Editing an antibody Fv against ThiS

The target was the sulfur carrier protein ThiS from Frankiaceae, with the sequence: MVDRPPPASAPVPTPSRGSGPAQVVVNGAVRAVADGQPLPDLLVELGLRPGSVVVERNGVALIPSELSGVRLADGDILEIVRAVAGG

The starting Fv, numbered sequentially along its heavy (H:) and light (L:) chains, was: VH: EVQLVQSGAEVKKPGDSLKISCKGSGYTFTSYAIGWVRQKPGKGLEWMGIIYPVVNKSRYSPSSLGQVSISVDKSISTAYLQWSSLKASDTAMYYCARLDPSGTDIFSDRYYAYWGQGTLVTVSS VL: QSVLTQPPSVSAAPGQKVTISCSGSNSNIGGEGVSWYQQLPETAPKLLIYEDNKRPSGIPDRFSGSKSGTSATLGITGLQTGDEADYYCGTYDFSLSEYVFGTGTKVTVL

The predicted pose of the binder on its target:
């Protein structure tokens, strides 16, 4: 029986105005990203294919055609779930 | 040791304002979301909403939206639940709880691992 | 109007097994992990099971969880009087963009 410890927090980057690192929330966990980082690049970092997931950004579900145009900003809240049929 | 300590019980009248608190300790407060859960007398648990302290954004259930305000003061590791005008139907136990993300699998669900002791709010005329 | 439905109560004698069902949908249990919470009388809820079937440290193995399709089940074997409590399933619902709790089940030890 193994209790799962809380995930380690990612190092907090030093923010800079308009071009520095940003902090986002991915499924409840804090993650540092580059300000303006394309959402598809984050998905690749997580080992995900765009067609395998549904992404909700700041309370709004994104359709697949929207993903490539999304740029991450400081304070974005992302909910990423497996795509399920009929769901 | 992770702890969430809530403010004490409140006895109020309809129309009163109220702000109750939930102070987190034993962890990096800004790394985890805080949810609020209501339990009316003799009823089950009802999720009210959540706040992400790192980005200072909150989300609400439909029944809570426009009825309460969720906020944080990061400098003192404290989340708040606030009413501008209490109703008798707000009589309930209110819990705060820390949302813990899955460690190695981002698709494993979010769950509430740590809970405050609860704040009983009684609103009666 | 709850999206997660549980039986209102279950009961059994000490030492026996009870199971508690939690019925949901593809937008919650079908695509998300399920947690179970124990609420002993006059206490705060406590995490009992997470990620469908995992136990936090300190939870004995007589508590077990499982999931099939859009339903989840909590099992309690070796039932003890200290297990008398309300039990809630919980999960994220991505259609509602909310966390949801089940309707709750009272366990009574006869």
């Amino acid at each position: 029986m193994v209790d799962r410890p809380p995930p380690a927090s990612a190092p907090v980057p030093t923010p800079s105005r308009g071009s520095g690192p940003a902090q986002v929330v991915v499924n409840g966990a804090v993650r540092a990203v580059a300000d303006g980082q394309p959402l598809p690049d984050l998905l690749v970092e997580l080992g995900l294919r765009p067609g395998s997931v549904v992404v909700e950004r700041n309370g709004v579900a994104l359709i697949p055609s929207e993903l490539s145009g999304v740029r991450l900003a400081d304070g974005d809240i992302l909910e990423i779930v497996r795509a399920v049929a009929g769901g | 040791e992770v702890q969430l300590v809530q403010s004490g019980a409140e006895v109020k009248k309809p129309g009163d304002s109220l702000k109750i608190s939930c102070k987190g300790s034993g962890y990096t407060f800004t790394s985890y979301a805080i949810g609020w859960v209501r339990q009316k007398p003799g009823k089950g648990l009802e999720w009210m909403g959540i706040i992400y302290p790192v980005v200072n954004k909150s989300r609400y259930s439909p029944s809570s939206l426009g009825q309460v305000s969720i906020s944080v003061d990061k400098s003192i590791s404290t989340a708040y639940l606030q009413w501008s005008s209490l109703k008798a139907s707000d009589t309930a136990m209110y819990y705060c709880a820390r949302l813990d993300p899955s460690g190695t699998d981002i698709f494993s669900d979010r769950y509430y691992a740590y809970w405050g002791q609860g704040t009983l709010v009684t609103v009666s005329s | 109007q709850s999206v997660l439905t549980q039986p209102p109560s279950v009961s059994a004698a000490p030492g026996q097994k009870v199971t508690i069902s939690c019925s949901g949908s593809n937008s919650n249990i079908g695509g998300e992990g399920v947690s179970w919470y124990q609420q002993l009388p006059e206490t705060a809820p406590k995490l009992l099971i997470y990620e469908d079937n995992k136990r936090p440290s300190g939870i004995p193995d007589r508590f077990s969880g499982s999931k099939s399709g859009t339903s989840a089940t909590l099992g309690i074997t070796g039932l003890q009087t200290g297990d008398e409590a309300d039990y809630y399933c919980g999960t994220y619902d991505f259609s509602l963009s909310e966390y949801v709790f089940g309707t709750g089940t009272k366990v009574t030890v006869l």

All structures and binding effects described here were predicted by computation, and none was measured.

The first trial combined H:Thr30Ala, H:Tyr32Arg and L:Gly30Pro, and was predicted to be harmless. H:Tyr32 had rested against the target's Pro6, whereas the arginine found no lasting partner (target residues carry no prefix). H:Ala30 only grazed Val30, as the threonine had, while L:Pro30 made a new contact with Val84. Elsewhere H:Arg110 gained a hydrogen bond to the Ile80 backbone, but H:Arg59 lost its salt bridge with Glu56 and H:Pro101 left Gly28. Gains and losses may have cancelled, and the starting design remained the current lead.

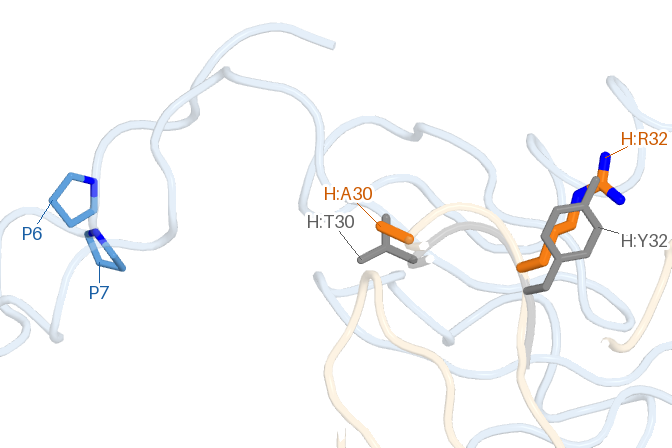
H:Tyr32Arg and H:Thr30Ala are shown near Pro6 and Pro7, with old side chains in gray, new ones in orange and target residues in blue. Here and below, any dashes link polar atoms that lie close in one sampled model; only those that persist from model to model count as bonds in the text.

With H:Phe107Leu and L:Ser57Asp, the second trial scored level with the current lead. H:Phe107, in CDR-H3, had covered Leu48, Ile80, Val81 and Arg82, and the smaller leucine reached all of these except Val81. L:Asp57 gave up the serine's contact with Asp3, as might be expected of like charges. The binder shifted and again lost the H:Arg59 salt bridge. Neither edit was kept, but an aromatic ring at H:107 appeared dispensable.

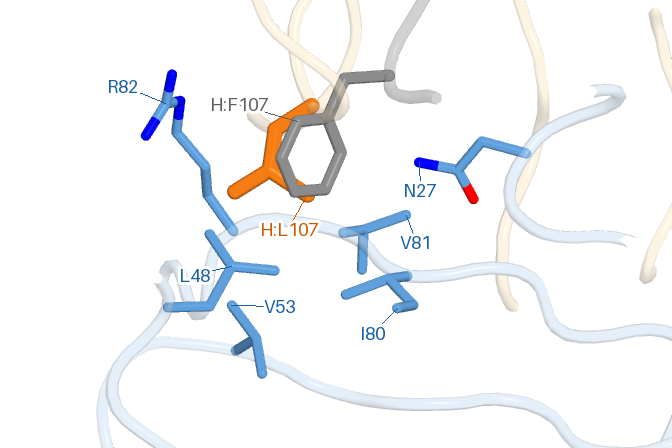
H:Phe107Leu is shown with Leu48, Ile80, Val81 and Arg82 of the target.

The third trial, H:Asp100Tyr, was predicted to be neutral. Neither side chain at this CDR-H3 position held a steady contact with the target. A change in pose brought H:Ile106 against Asn27, while L:Tyr50 lost its packing on Arg4 and L:Tyr92 its hydrogen bond to Glu56. The aspartate stayed.

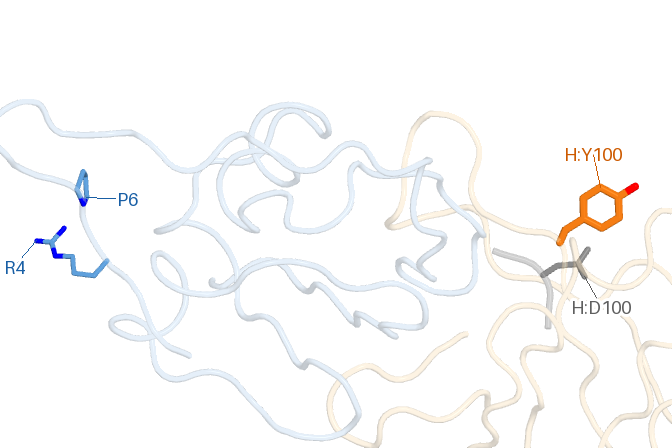
H:Asp100Tyr is shown with the target's Arg4 and Pro6.

In the fourth trial, H:Phe107Arg, H:Arg110Val and L:Tyr50Asp together scored below the current lead and were dropped. The complex could not be modelled reliably, so only the original contacts offered clues. H:Arg110 had lain against Asn27 and formed a salt bridge with Glu79, which valine cannot do. The framework residue L:Tyr50 had packed against Arg4 and hydrogen-bonded to its backbone, and an arginine at H:107 would have put positive charge beside Arg82. Any of these changes could have contributed.

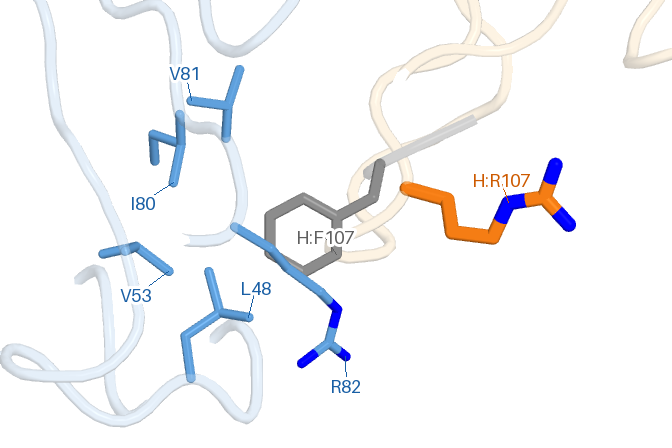
H:Phe107Arg is shown beside the target's Leu48, Ile80, Val81 and Arg82.

L:Tyr92Phe, the fifth trial, was predicted to be helpful and became the current lead. This CDR-L3 tyrosine had hydrogen-bonded to Glu56 and laid its ring against Glu79. Phenylalanine kept the ring contact and gave up the bond. In the adjusted pose H:Ile106 gained Val26, while H:Pro101 came away from Gly28 and L:Tyr50 stopped packing on Arg4. A partly buried hydroxyl has to repay the cost of shedding water, and perhaps this one did not, particularly as L:Ser97 already offered Glu56 a hydrogen bond.

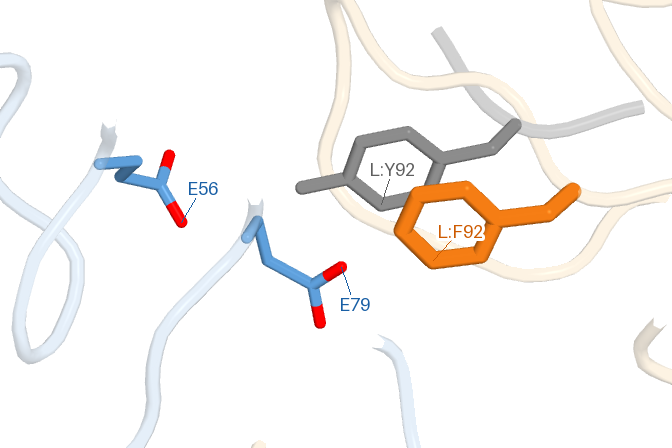
L:Tyr92Phe is shown with Glu56 and Glu79 of the target.

The sixth trial paired H:Ile106Glu with H:Arg110Lys and scored far below the current lead, so both were discarded. No dependable pose emerged. H:Ile106 had sat among Val26, Leu46 and Ile80, with its backbone hydrogen-bonded to Asn27, and such hydrophobic surroundings would be a costly place for a carboxylate. Lysine preserved the charge at H:110, but lacked the flat guanidinium group with which arginine could engage Glu79. The trial could not separate these explanations.

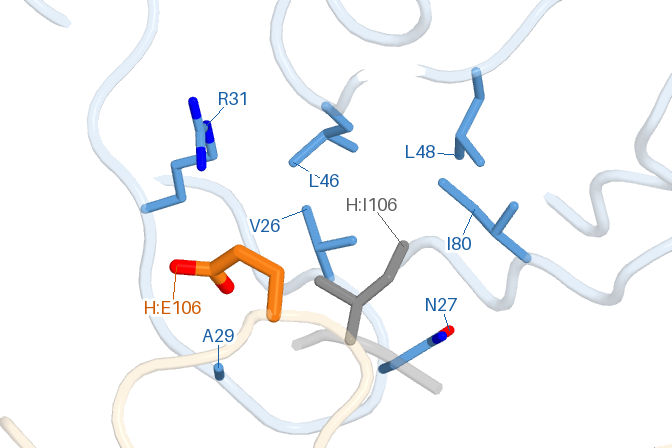
H:Ile106Glu, with the variant laid onto the earlier design's pose, is shown among Val26, Asn27, Leu46 and Ile80.

H:Tyr52Leu was tested alone in the seventh trial and was predicted to be very harmful. The CDR-H2 tyrosine had packed against Val25 and Ile77 on the target's strands and adjoining loop, and with leucine the binder no longer settled into a convincing position. Since leucine is also hydrophobic, the site probably needed the reach and flat face of the ring, and possibly its hydroxyl, which had bonded to Glu79 in the starting design. The tyrosine was retained.

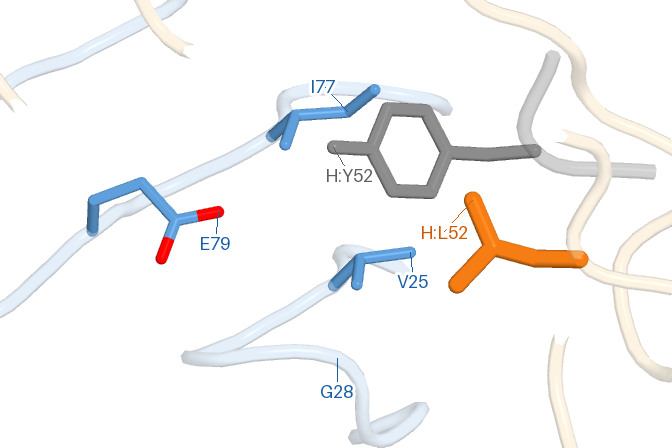
H:Tyr52Leu is shown with the target's Val25, Gly28, Ile77 and Glu79.

The eighth trial brought together H:Leu99Tyr, L:Phe92Ala and L:Ser97Leu, and scored far below the current lead. Again the placement was too uncertain to read new contacts. Alanine removed the ring that had rested on Glu79, and leucine removed the hydroxyl that had bonded to Glu56, so CDR-L3 presumably lost much of its hold on these acidic residues. H:Leu99 had only brushed Gly28, though a tyrosine might have crowded the base of CDR-H3. None of the edits went forward.

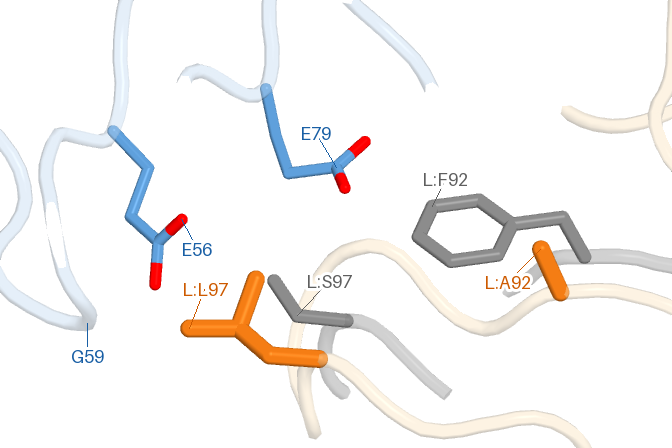
L:Ser97Leu and L:Phe92Ala are shown with Glu56, Gly59 and Glu79 of the target.

For the ninth trial, H:Phe107Trp with H:Arg110Thr, the prediction was strongly harmful, and the current lead stood. There was no trustworthy pose. Tryptophan may have been too bulky for the surface around Leu48 and Ile80, and threonine could not replace the salt bridge to Glu79. Every variant lacking H:Arg110 had now lost its pose, which pointed to that arginine, although it had never been changed alone.

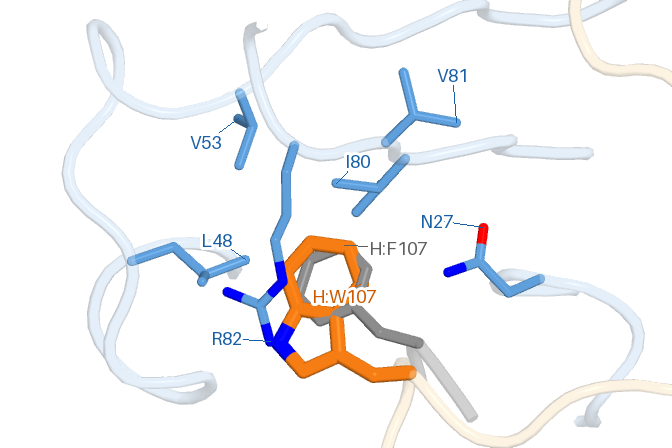
H:Phe107Trp is shown against the target's Leu48, Ile80, Val81 and Arg82.

H:Phe107Asp, the tenth trial, was predicted to be harmless. The aspartate exchanged all of the ring's packing for a salt bridge with Arg82. As the binder moved, H:Ile106 left Val26 and Leu46 for Leu48, which the phenylalanine had covered, and L:Phe94 gained Val54 and Glu79 on the target. This site thus seemed to accept either a hydrophobic group or a complementary charge. With no net gain, the edit was not adopted here.

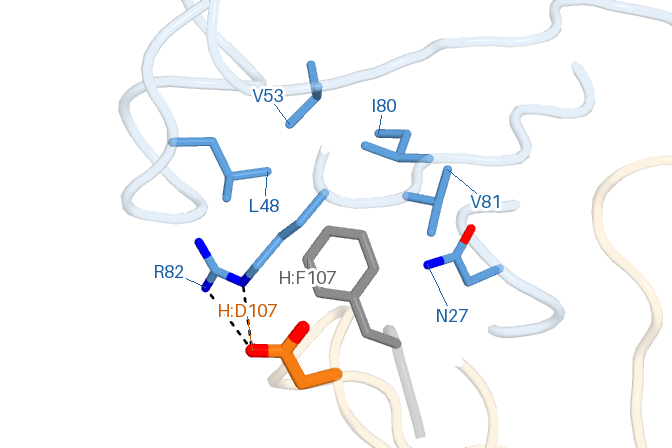
H:Phe107Asp is shown with the target's Arg82 and nearby Leu48, Ile80 and Val81.

The eleventh trial combined H:Lys57Arg, H:Pro101Val and H:Phe107Asp, and scored above the current lead, which it replaced. H:Arg57 kept the lysine's packing and backbone hydrogen bond at Gly75, let go of Ile77 and added a hydrogen bond to Asn58. H:Val101 covered Gly28 as well as the proline's partner Ala29, and H:Asp107 again paired with Arg82. In the new pose H:Asp105 formed a salt bridge with Arg31 and lay against Leu46. H:Ile106 reached Leu48 at the expense of Val26 and its bond to Asn27, and H:Val55 left Val25. Because H:Phe107Asp alone had been neutral, the gain probably required at least one of the other edits.

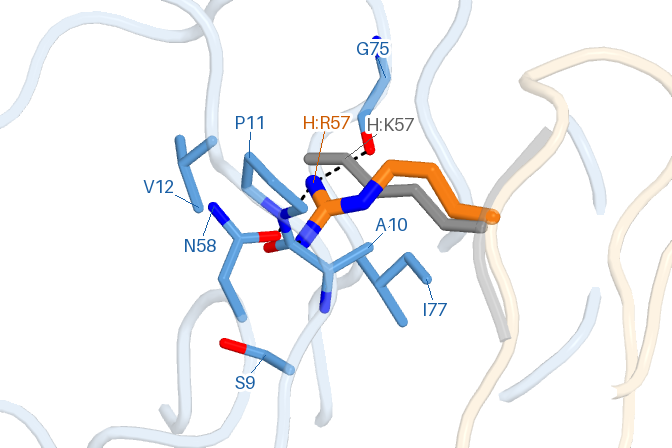
H:Lys57Arg, with the old binder laid onto the new pose, is shown near Asn58, Gly75 and Ile77.

L:Gly31Ile and L:Asp52Asn, in the twelfth trial, were predicted to be helpful, and both entered the current lead. The CDR-L1 glycine had made no stable contact, whereas isoleucine reached Val81, a natural hydrophobic partner. Neither residue at L:52 engaged the target consistently. The pose moved, with L:Phe94 gaining Glu79, H:Val54 leaving Gln23 and H:Arg110 losing a hydrogen bond to the Asn27 backbone. Covering Val81 was the more visible explanation, but removing a negative charge might also have mattered.

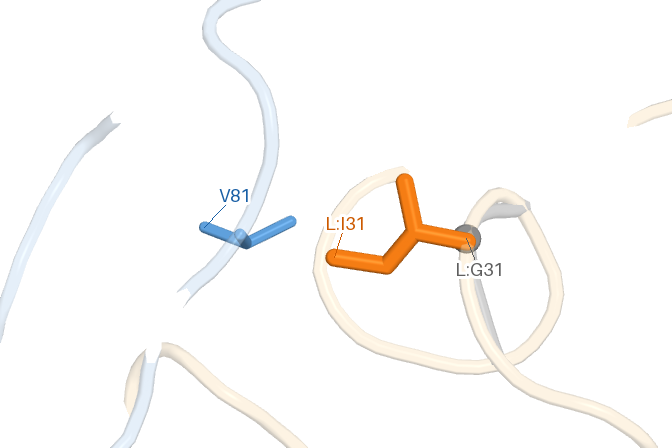
L:Gly31Ile is shown with the target's Val81, the old binder having been laid onto the new pose.

The thirteenth trial, H:Ile106Phe, scored below the current lead and was set aside. Phenylalanine kept the isoleucine's contacts with Leu48, Ile80 and Arg82 and added Val81, while H:Arg110 regained its bond to the Asn27 backbone. These contacts did not explain the decline. The binder did shift, so the ring may have fitted less comfortably than the compact, branched isoleucine.

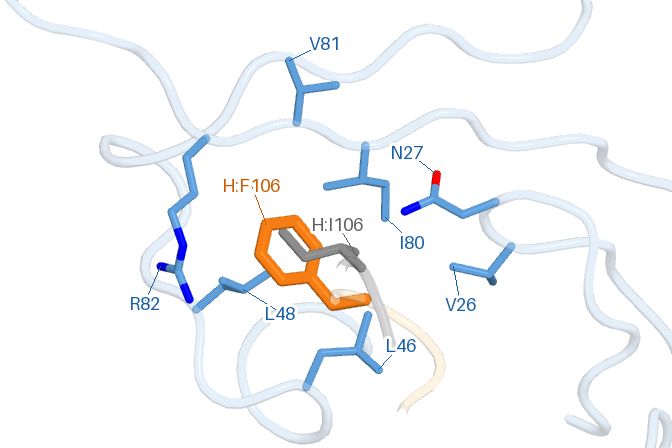
H:Ile106Phe is shown among the target's Leu48, Ile80, Val81 and Arg82.

In the fourteenth trial, H:Leu99Ile with L:Phe92Leu was predicted to be severely harmful, and neither was kept. L:Leu92 scarcely reached Glu79, where the ring had packed, and H:Ile99 lost the leucine's faint contact with Gly28. The displaced binder gained hydrogen bonds to Asn27 but broke the salt bridge between H:Arg59 and Glu56. As in the eighth trial, the result suggested a need for an aromatic ring at L:92, but H:Leu99 had changed both times and could have been responsible.

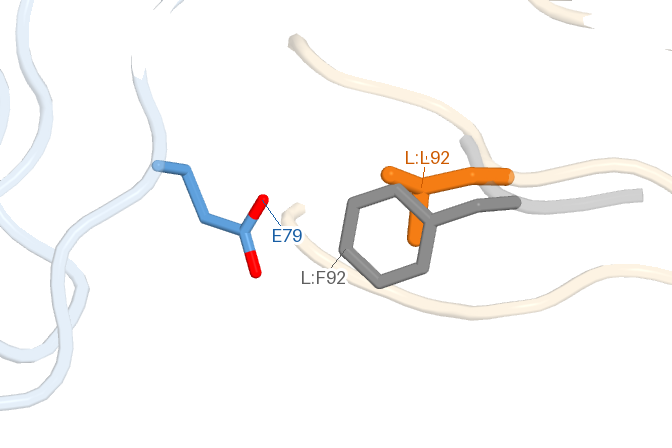
L:Phe92Leu is shown next to the target's Glu79.

H:Tyr111Leu, L:Ile31Trp and L:Tyr50Phe made up the fifteenth trial, which scored below the current lead and was not carried forward. L:Trp31 spread beyond Val81 to Arg82 and Val84. Near the target's N-terminus, H:Leu111 lost the tyrosine's slight contact with Pro5, and the ring at L:50 moved from Pro5 to Ala8. The pose changed, returning H:Val54 to Gln23. No single cause stood out, but the tryptophan's wider coverage was not enough to make the combination favorable.

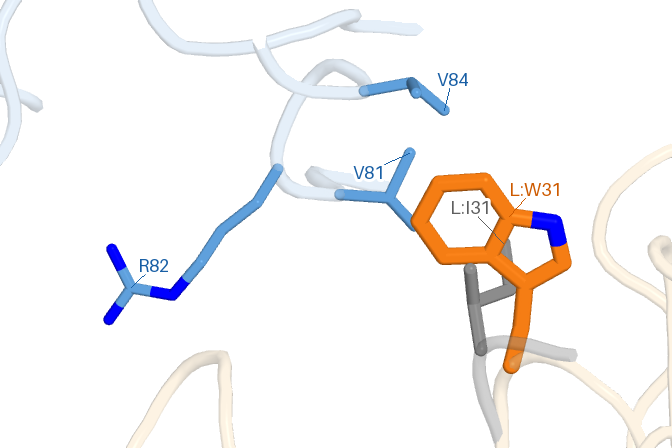
L:Ile31Trp is shown with Val81, Arg82 and Val84 of the target.

The sixteenth trial, H:Asp109Phe, was predicted to be helpful and became the current lead. Neither side chain made a steady target contact, although the pose shifted so that H:Val54 met Gln23 and L:Phe94 left Glu79. The effect was presumably indirect. Phenylalanine may have supported the shape of CDR-H3, or losing the aspartate may have freed the neighboring H:Arg110 from a competing charge.

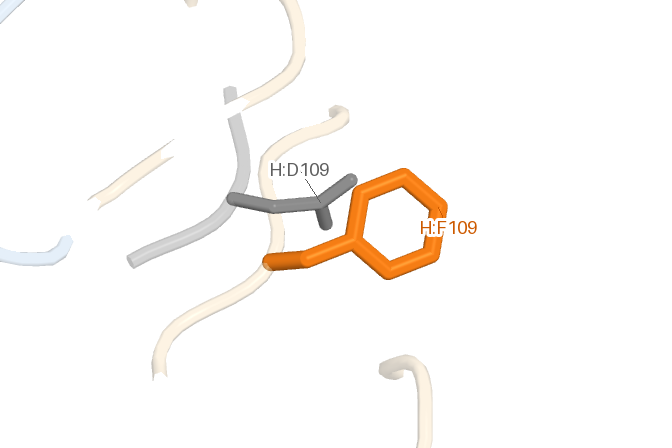
H:Asp109Phe is shown alone, with no target residue close enough to be drawn.

This design was the best overall. It carried H:Lys57Arg, H:Pro101Val, H:Phe107Asp, H:Asp109Phe, L:Gly31Ile, L:Asp52Asn and L:Tyr92Phe, and scored far above the start, though its modelled interface was only moderately certain.

Its sequence was: VH: EVQLVQSGAEVKKPGDSLKISCKGSGYTFTSYAIGWVRQKPGKGLEWMGIIYPVVNRSRYSPSSLGQVSISVDKSISTAYLQWSSLKASDTAMYYCARLDVSGTDIDSFRYYAYWGQGTLVTVSS VL: QSVLTQPPSVSAAPGQKVTISCSGSNSNIGIEGVSWYQQLPETAPKLLIYENNKRPSGIPDRFSGSKSGTSATLGITGLQTGDEADYYCGTFDFSLSEYVFGTGTKVTVL

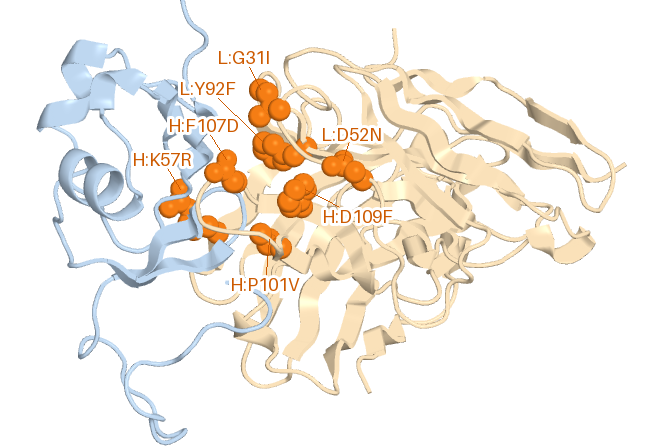
The whole final complex is shown with the target in pale blue, the binder in pale orange and side chains that differ from the start as orange spheres.

Taken together, the predictions favored closely fitted hydrophobic groups flanked by complementary charges. The clearest preferences, from single edits, were tyrosine over leucine at H:52 against Val25 and Ile77, isoleucine over phenylalanine at H:106 against Leu48 and Ile80, phenylalanine over tyrosine at L:92 against Glu79, and phenylalanine over aspartate at H:109, away from the target. Combined edits supported valine at H:101 over Gly28 and Ala29, arginine at H:57 by the Gly75 backbone, and isoleucine at L:31, which joined L:Phe94 on Val81.

Among the charges, the favored design paired H:Arg110 with Glu79, H:Arg59 and L:Ser97 with Glu56, H:Asp105 with Arg31, and H:Asp107 with Arg82, although H:107 also tolerated phenylalanine or leucine. The predictions argued against shrinking H:Tyr52 and against adding bulk at H:106 merely to touch more surface. Less directly, since these edits came in combinations, they discouraged replacing H:Arg110 even with lysine, putting a charge at H:106, and altering H:Leu99 or removing the ring at L:92.